# A nanobody against a HEAT repeat protein

Our starting design is a nanobody that sits against the helices of a HEAT repeat domain-containing protein from Chloroflexota. The binding effects described here, like the structures behind them, are computed rather than measured.

Target sequence: MTNRRLVEYHIERLKNKNPEVRKKSIEELRLLNDPAALPALEQVFRTDPEEEVRVAAQAAGREIYFNNRSKP

Starting nanobody, numbered sequentially along the chain: QVQLVESGGGLVQAGGTLKLSCAASGSTSNIKVMAWYRQAPGKQRELVASIDPFDATKYADSVKGRFTISKDNAENTLYLRMNSLKPEDTAVYYCKASVWLSGGEYDYWGQGTQVTVSS

Predicted structure:
């Protein structure tokens, strides 16, 4: 499984009904560090019903964002 | 391309309140960080407040507790509520958007709105 396909897999699991599955996939996305995950993590941060999931998405998303910034 | 238009500036007495707006248009889905800067006559432009894609905020020490940055993602509009205004807050206020594009991160600026605080 390519890294991008693994990123896509975990993005889809952010829709899982079990908050523990969503938190685990957020951690995997953090480790993969692919900015393609940012739109999904932003949505989870804003809309997820569980505070722990929202906090995890915020932390992972900020890490991915700052790791992948570049200046022109 | 992103276009930013500030509004809500004006003349206000010390102790007063203003709310600035910055309407973003164009390719707004790639906006990541939005910020307010200000420039007083004879001074360099300085950061007032910023908000990142995950709603973490940062404030200049001189405005903490008095100013609040916020964002309406549905309207693509950034706000700055300014309470307890002081003559030292007199400046042109600028909106900035940092946009993430394939070639890197690019900054876009509005034209500015004048805030004047009388004693």
């Amino acid at each position: 499984m390519t890294n991008r396909r693994l990123v896509e897999y975990h993005i889809e699991r952010l829709k899982n009904k079990n908050p523990e599955v969503r938190k685990k996939s957020i951690e995997e996305l953090r480790l993969l560090n692919d900015p393609a995950a940012l739109p999904a993590l932003e949505q989870v941060f804003r809309t997820d019903p569980e505070e722990e999931v929202r906090v995890a998405a915020q932390a992972a998303g900020r890490e991915i964002y700052f790791n992948n910034r570049s200046k022109p | 391309q992103v276009q930013l238009v500030e509004s809500g500036g004006g003349l206000v007495q010390a102790g007063g309140t203003l709310k600035l707006s910055c309407a973003a248009s164009g390719s707004t889905s790639n906006i990541k960080v939005m910020a307010w800067y200000r420039q007083a006559p004879g001074k360099q432009r300085e950061l007032v407040a910023s908000i990142d894609p995950f709603d973490a905020t940062k404030y200049a020490d001189s405005v903490k507790g008095r100013f609040t940055i916020s964002k309406d993602n549905a309207e693509n509009t950034l706000y700055l509520r300014m309470n307890s205004l002081k003559p030292e807050d007199t400046a042109v206020y600028y909106c900035k958007a940092s946009v993430w594009l394939s070639g890197g991160e690019y900054d876009y600026w509005g034209q500015g709105t004048q805030v004047t605080v009388s004693s």

In CDR2, Phe54 nestles among the target's Leu38, Leu41, Glu42, Phe45, Gln58, Gly61 and Arg62. Beside it, the binder's Asp52 and Asp55 form salt bridges with target Arg62 and Arg46, respectively. CDR1 leans on target Tyr65, while CDR3 stretches from target Pro35 to the loop at the end of the chain.

## CDR2 and CDR3

We begin with Phe54→His in CDR2 and Tyr106→Ile in CDR3. Predicted affinity decreases sharply, and the variant cannot be placed reliably. Histidine is smaller and more polar than phenylalanine, so it may suit the largely nonpolar pocket poorly, though the ring that rested on target Pro72 is gone too.

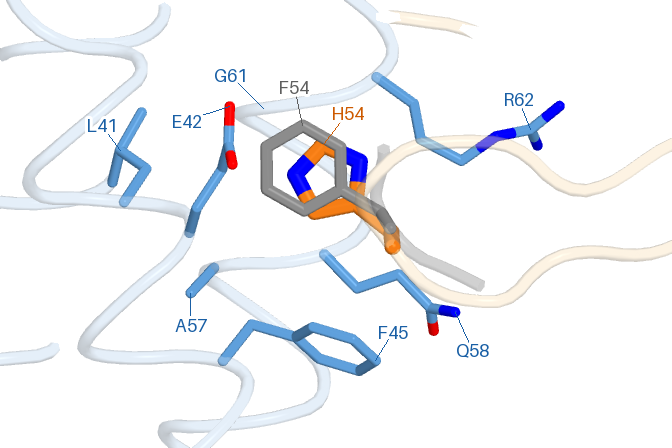
Phe54→His, overlaid on the earlier design's pose near target Leu41, Phe45 and Arg62, with the old side chain gray, the new one orange and target residues blue. Here and below, any dashes link polar atoms that lie close in one sampled model; a bond that most other predictions lack is treated as absent in the text.

Staying with the starting design, we take Gly104→Gln and Tyr106→Ala in CDR3. This variant comes out behind in the prediction. Gly104 grazed target Ser70 and Tyr106 lay against Pro72; their replacements have no dependable placement. Lost glycine flexibility or the missing ring could be responsible.

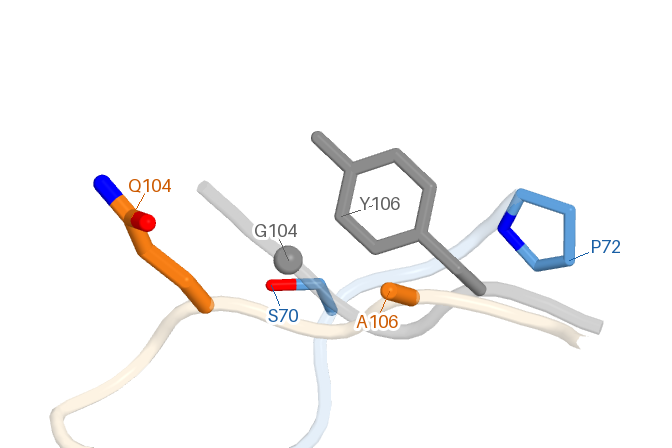
Gly104→Gln and Tyr106→Ala beside target Ser70 and Pro72.

Now consider Pro53→Ser in CDR2 with Trp100→Phe in CDR3. The pair is predicted to be advantageous. Ser53 keeps the backbone hydrogen bond to target Arg46 and adds a hydrogen bond to Glu42, which proline could not donate. The smaller Phe100 still meets target Pro35, Tyr65 and Asn68, trading Leu38 for Arg69. Although CDR3 loses its Pro72 contact and a backbone bond to Ser70, either edit could account for a net gain. Both carry forward in the best design so far.

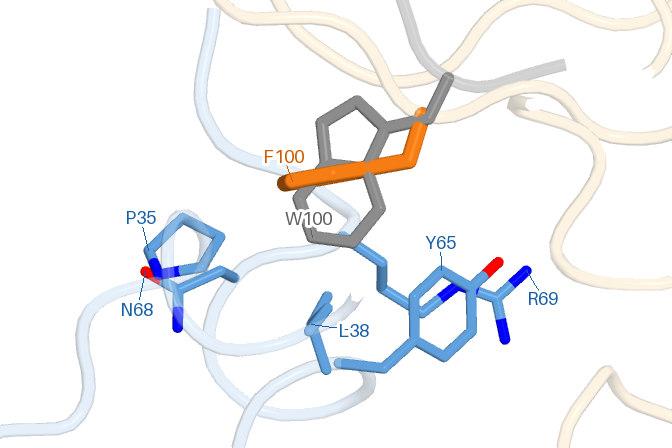
Trp100→Phe among target Pro35, Leu38, Tyr65, Asn68 and Arg69.

## Around the target's Tyr65

In CDR1, Asn30→Arg and Lys32→Ala together are predicted to bind worse. Arg30 reaches target Pro39, where asparagine had no lasting contact. Ala32 still touches target Tyr65 but cannot keep lysine's salt bridge to Glu42. Elsewhere, the binder's Asp52 loses its salt bridge and several hydrogen bonds rearrange, so no single cause stands out.

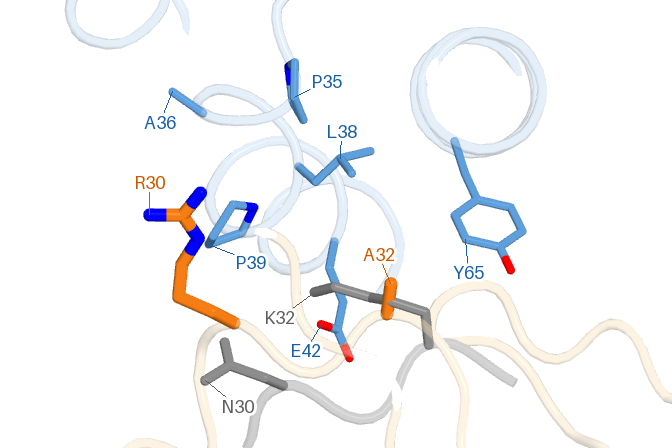
Asn30→Arg and Lys32→Ala near target Pro39, Glu42 and Tyr65.

What about Lys32→Ala with Ser98→Leu in CDR3? The variant comes out far behind in the prediction. Lys32 engaged target Glu42 and Tyr65, and Ser98 brushed that same tyrosine. With the new complex so uncertain, the contacts cannot tell us why.

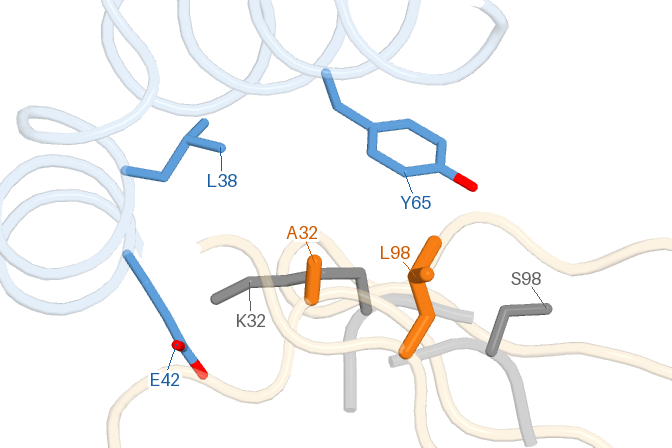
Lys32→Ala and Ser98→Leu near target Leu38, Glu42 and Tyr65.

Pair Ser98→Leu instead with Ala56→Gly in CDR2, and predicted affinity decreases steeply. Without its methyl group, position 56 only skims target Arg62. Leu98 lightly touches target Tyr65 and Arg69, and the binder's Glu105 loses its hydrogen bond to Tyr65. These modest shifts hardly explain so large a drop.

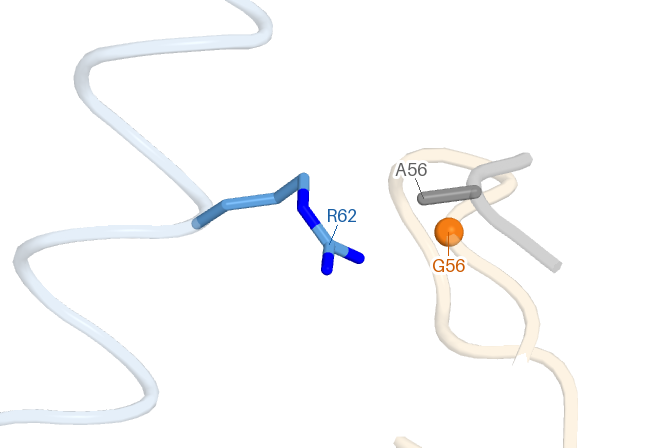
Ala56→Gly beside target Arg62.

Next come Lys32→Ala and Val33→Ala in CDR1. The variant is predicted to bind better. Both alanines still rest on target Tyr65, which the binder's Asp52 now reaches too. Phe54 gains a backbone hydrogen bond to target Arg62, and Glu105 bonds to the backbone of Ser70 while releasing Tyr65. The salt bridges from positions 32 and 52 disappear, as does Ser53's bond to target Glu42. Perhaps smaller side chains let the loops settle around the tyrosine. This becomes the best design so far.

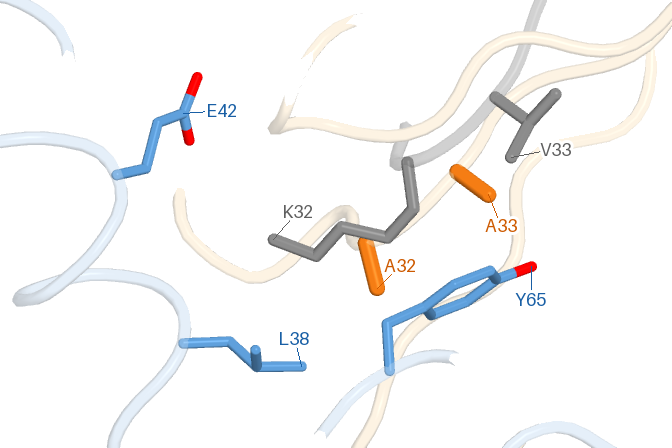
Lys32→Ala and Val33→Ala near target Leu38, Glu42 and Tyr65.

## The helical pocket and its surroundings

Within CDR2, Phe54→Tyr with Ala56→Gln is predicted to be severely damaging. No trustworthy arrangement emerges. Tyrosine would bring a hydroxyl into phenylalanine's pocket, and glutamine needs more room than the alanine that lay against target Arg62. Either might disturb the fit.

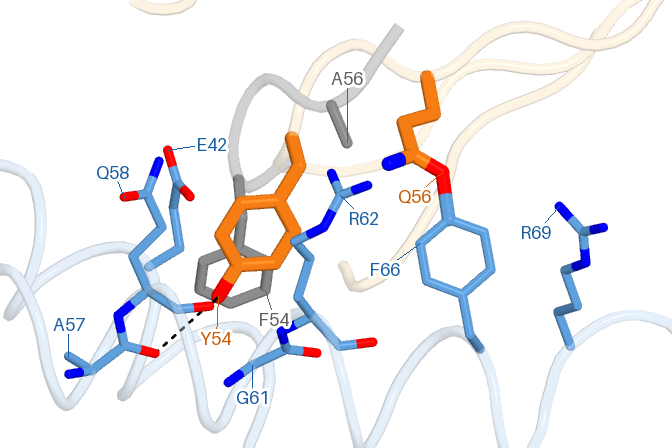
Phe54→Tyr and Ala56→Gln near target Glu42, Gln58, Gly61 and Arg62.

With Ser29→Asn in CDR1 and Ser53→Ile in CDR2, predicted affinity decreases. Position 29 remains at the fringe of target Pro39. Ile53 keeps serine's contacts with target Glu42 and Arg46 and adds Leu38. A branched hydrocarbon may be awkward beside a glutamate, but the contacts show no clear cause.

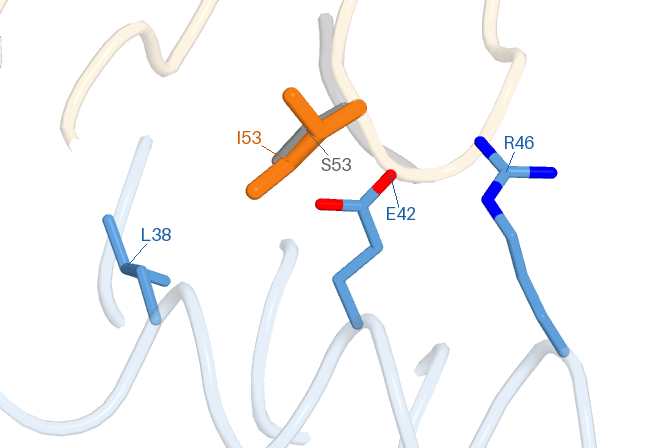
Ser53→Ile beside target Leu38, Glu42 and Arg46.

One variant spans all three loops: Ser29→Tyr, Ser53→Thr and Glu105→Arg. It is predicted to bind much worse, and its position is unresolved. Both serines, near target Pro39 and Glu42, give way to bulkier residues. Glu105 hydrogen-bonded to target Ser70 alongside Arg69, so reversing its charge could bring repulsion.

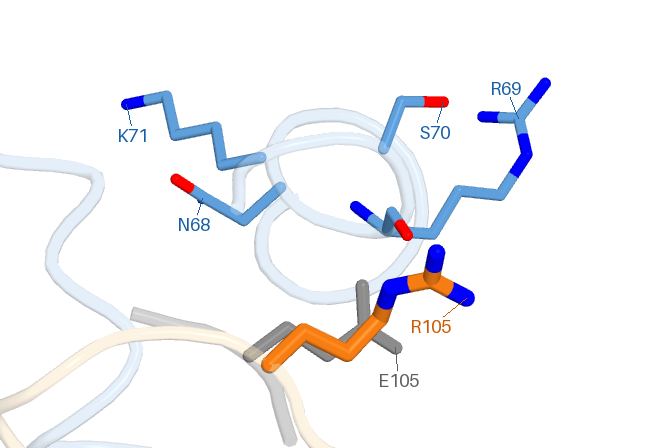
Glu105→Arg near target Asn68, Arg69, Ser70 and Lys71.

Phe54→Asn combined with Phe100→Trp falls well behind in the prediction. The model offers no reliable complex. Tryptophan restores the original ring near target Pro35 and Tyr65, which the starting design accommodated. Suspicion therefore falls more on asparagine, probably too small and polar to fill the pocket.

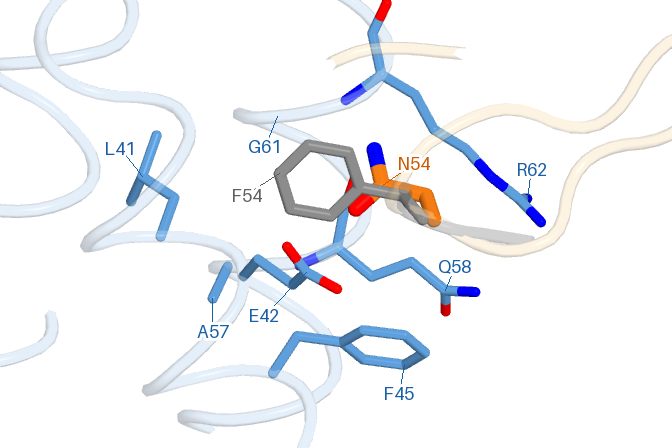
Phe54→Asn, overlaid on the earlier design's pose near target Leu41, Phe45 and Arg62.

## The basic patches and nearby side chains

For Asp55→Trp in CDR2 and Glu105→Ser in CDR3, the predicted damage is large. Asp55 lay against target Phe45 and paired with Arg46, while Glu105 held the loop at Arg69 and Ser70. The new placement is uncertain, but removing two acids that face arginines plausibly costs electrostatic attraction.

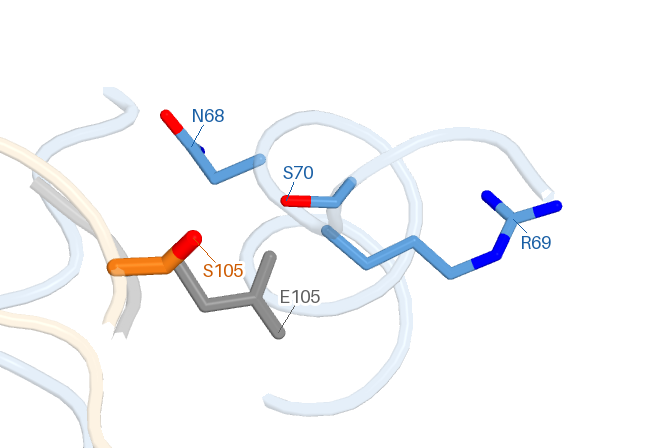
Glu105→Ser, overlaid on the earlier design's pose near target Asn68, Arg69 and Ser70.

Now we combine Asn30→Arg, Ala56→Gly and Ser98→Leu. The variant comes out ahead in the prediction. Arg30, like asparagine, only grazes target Pro39. Gly56 eases away from target Arg62, and Leu98 gains a light touch on Tyr65. The binder's Asp52 recovers its salt bridge to Arg62, though Phe54 loses its backbone bond there, and the binder's framework Lys71 no longer lies near the like-charged target Arg46.

Improved electrostatics may be the reason. Each edit appeared earlier in a losing variant, so context seems to matter, possibly including the alanines now at 32 and 33. All three join the best design so far.

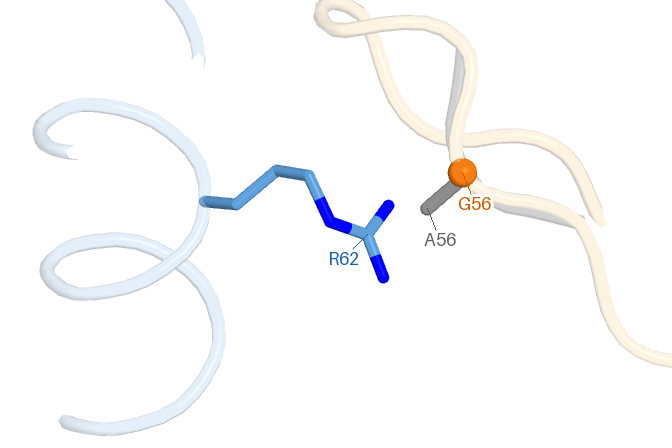
Ala56→Gly next to target Arg62.

Asp52→Tyr in CDR2 with Glu105→Thr in CDR3 is predicted to bind far worse. Tyr52 retains contact with target Tyr65 but forfeits the Arg62 salt bridge. Thr105 stays against target Arg69, exchanging hydrogen bonds to Ser70 for bonds to the backbone of target Lys71. The binder's Ser53 also loses hold of target Glu42 and Arg46, suggesting that CDR2 is displaced.

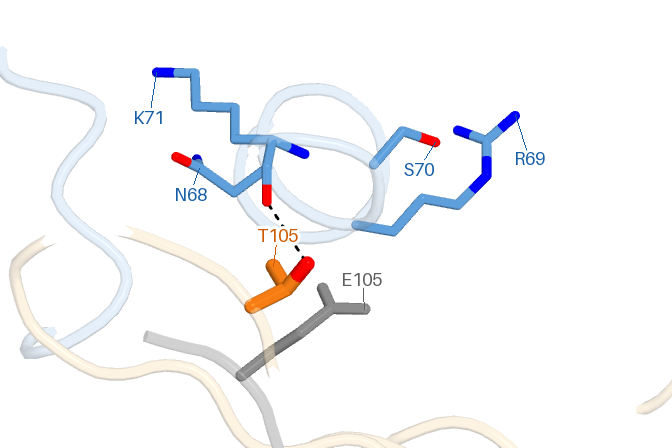
Glu105→Thr near target Asn68, Arg69, Ser70 and Lys71.

With Asp52→Trp and Phe100→Tyr, predicted affinity decreases greatly. The binder finds no convincing placement. A bulky ring replaces the acid beside target Arg62, and a hydroxyl is added to the ring lying between target Pro35 and Arg69. Crowding at either site is possible.

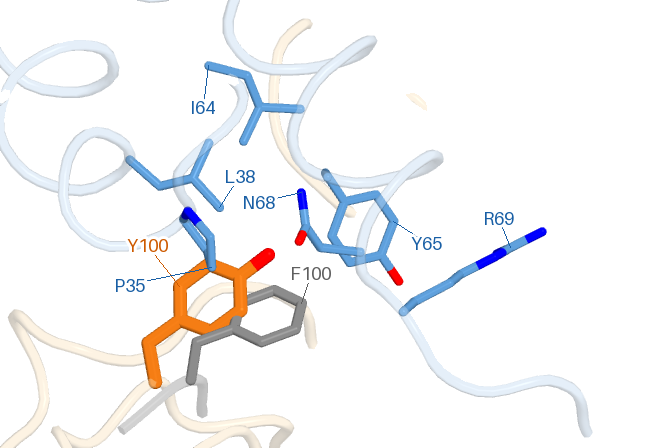
Phe100→Tyr, overlaid on the earlier design's pose near target Pro35, Leu38, Tyr65 and Arg69.

Phe54→Trp together with Glu105→His comes out a long way behind in the prediction. Trp54 keeps the pocket contacts, reaches target Tyr65 and hydrogen-bonds to the backbone of Gly61, while Ser53 regains its bond to Glu42. His105 leaves target Ser70 for the backbones of Arg69 and Lys71. The larger ring may strain the pocket, or the lost acid may outweigh the added contacts.

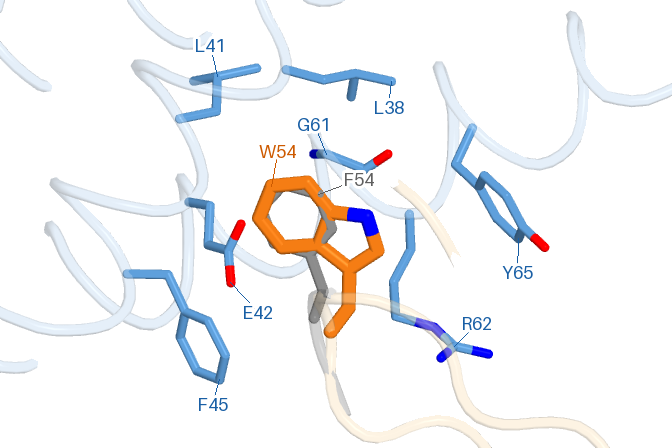
Phe54→Trp among target Leu38, Leu41, Phe45, Gly61 and Tyr65.

## What this target wants

The best design overall carries Asn30→Arg, Lys32→Ala, Val33→Ala, Pro53→Ser, Ala56→Gly, Ser98→Leu and Trp100→Phe. It is predicted to bind far better than the start, with a confidently modelled interface.

Final sequence: QVQLVESGGGLVQAGGTLKLSCAASGSTSRIAAMAWYRQAPGKQRELVASIDSFDGTKYADSVKGRFTISKDNAENTLYLRMNSLKPEDTAVYYCKALVFLSGGEYDYWGQGTQVTVSS

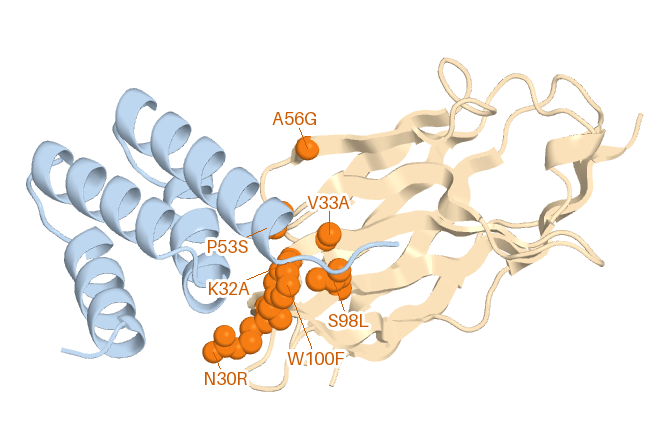
The final complex, with the target pale blue, the binder pale orange and side chains that differ from the start as orange spheres.

Because edits always came in groups, individual preferences remain inferences. The predictions favor phenylalanine at binder position 54, filling the pocket lined by target Leu38, Leu41, Phe45 and Gly61. They favor acids nearby, Asp52 for target Arg62 and Asp55 for Arg46, and Glu105 at the target's Arg69 and Ser70. Around target Tyr65, they favor paired alanines at 32 and 33 with phenylalanine at 100, and beside target Glu42, a small polar serine at 53.

They argue against polar or larger replacements for Phe54, bulky rings in place of the aspartates, and giving up Glu105. Edits at 30, 32, 56 and 98 appear in both gains and losses in predicted affinity, so they are best judged in combination.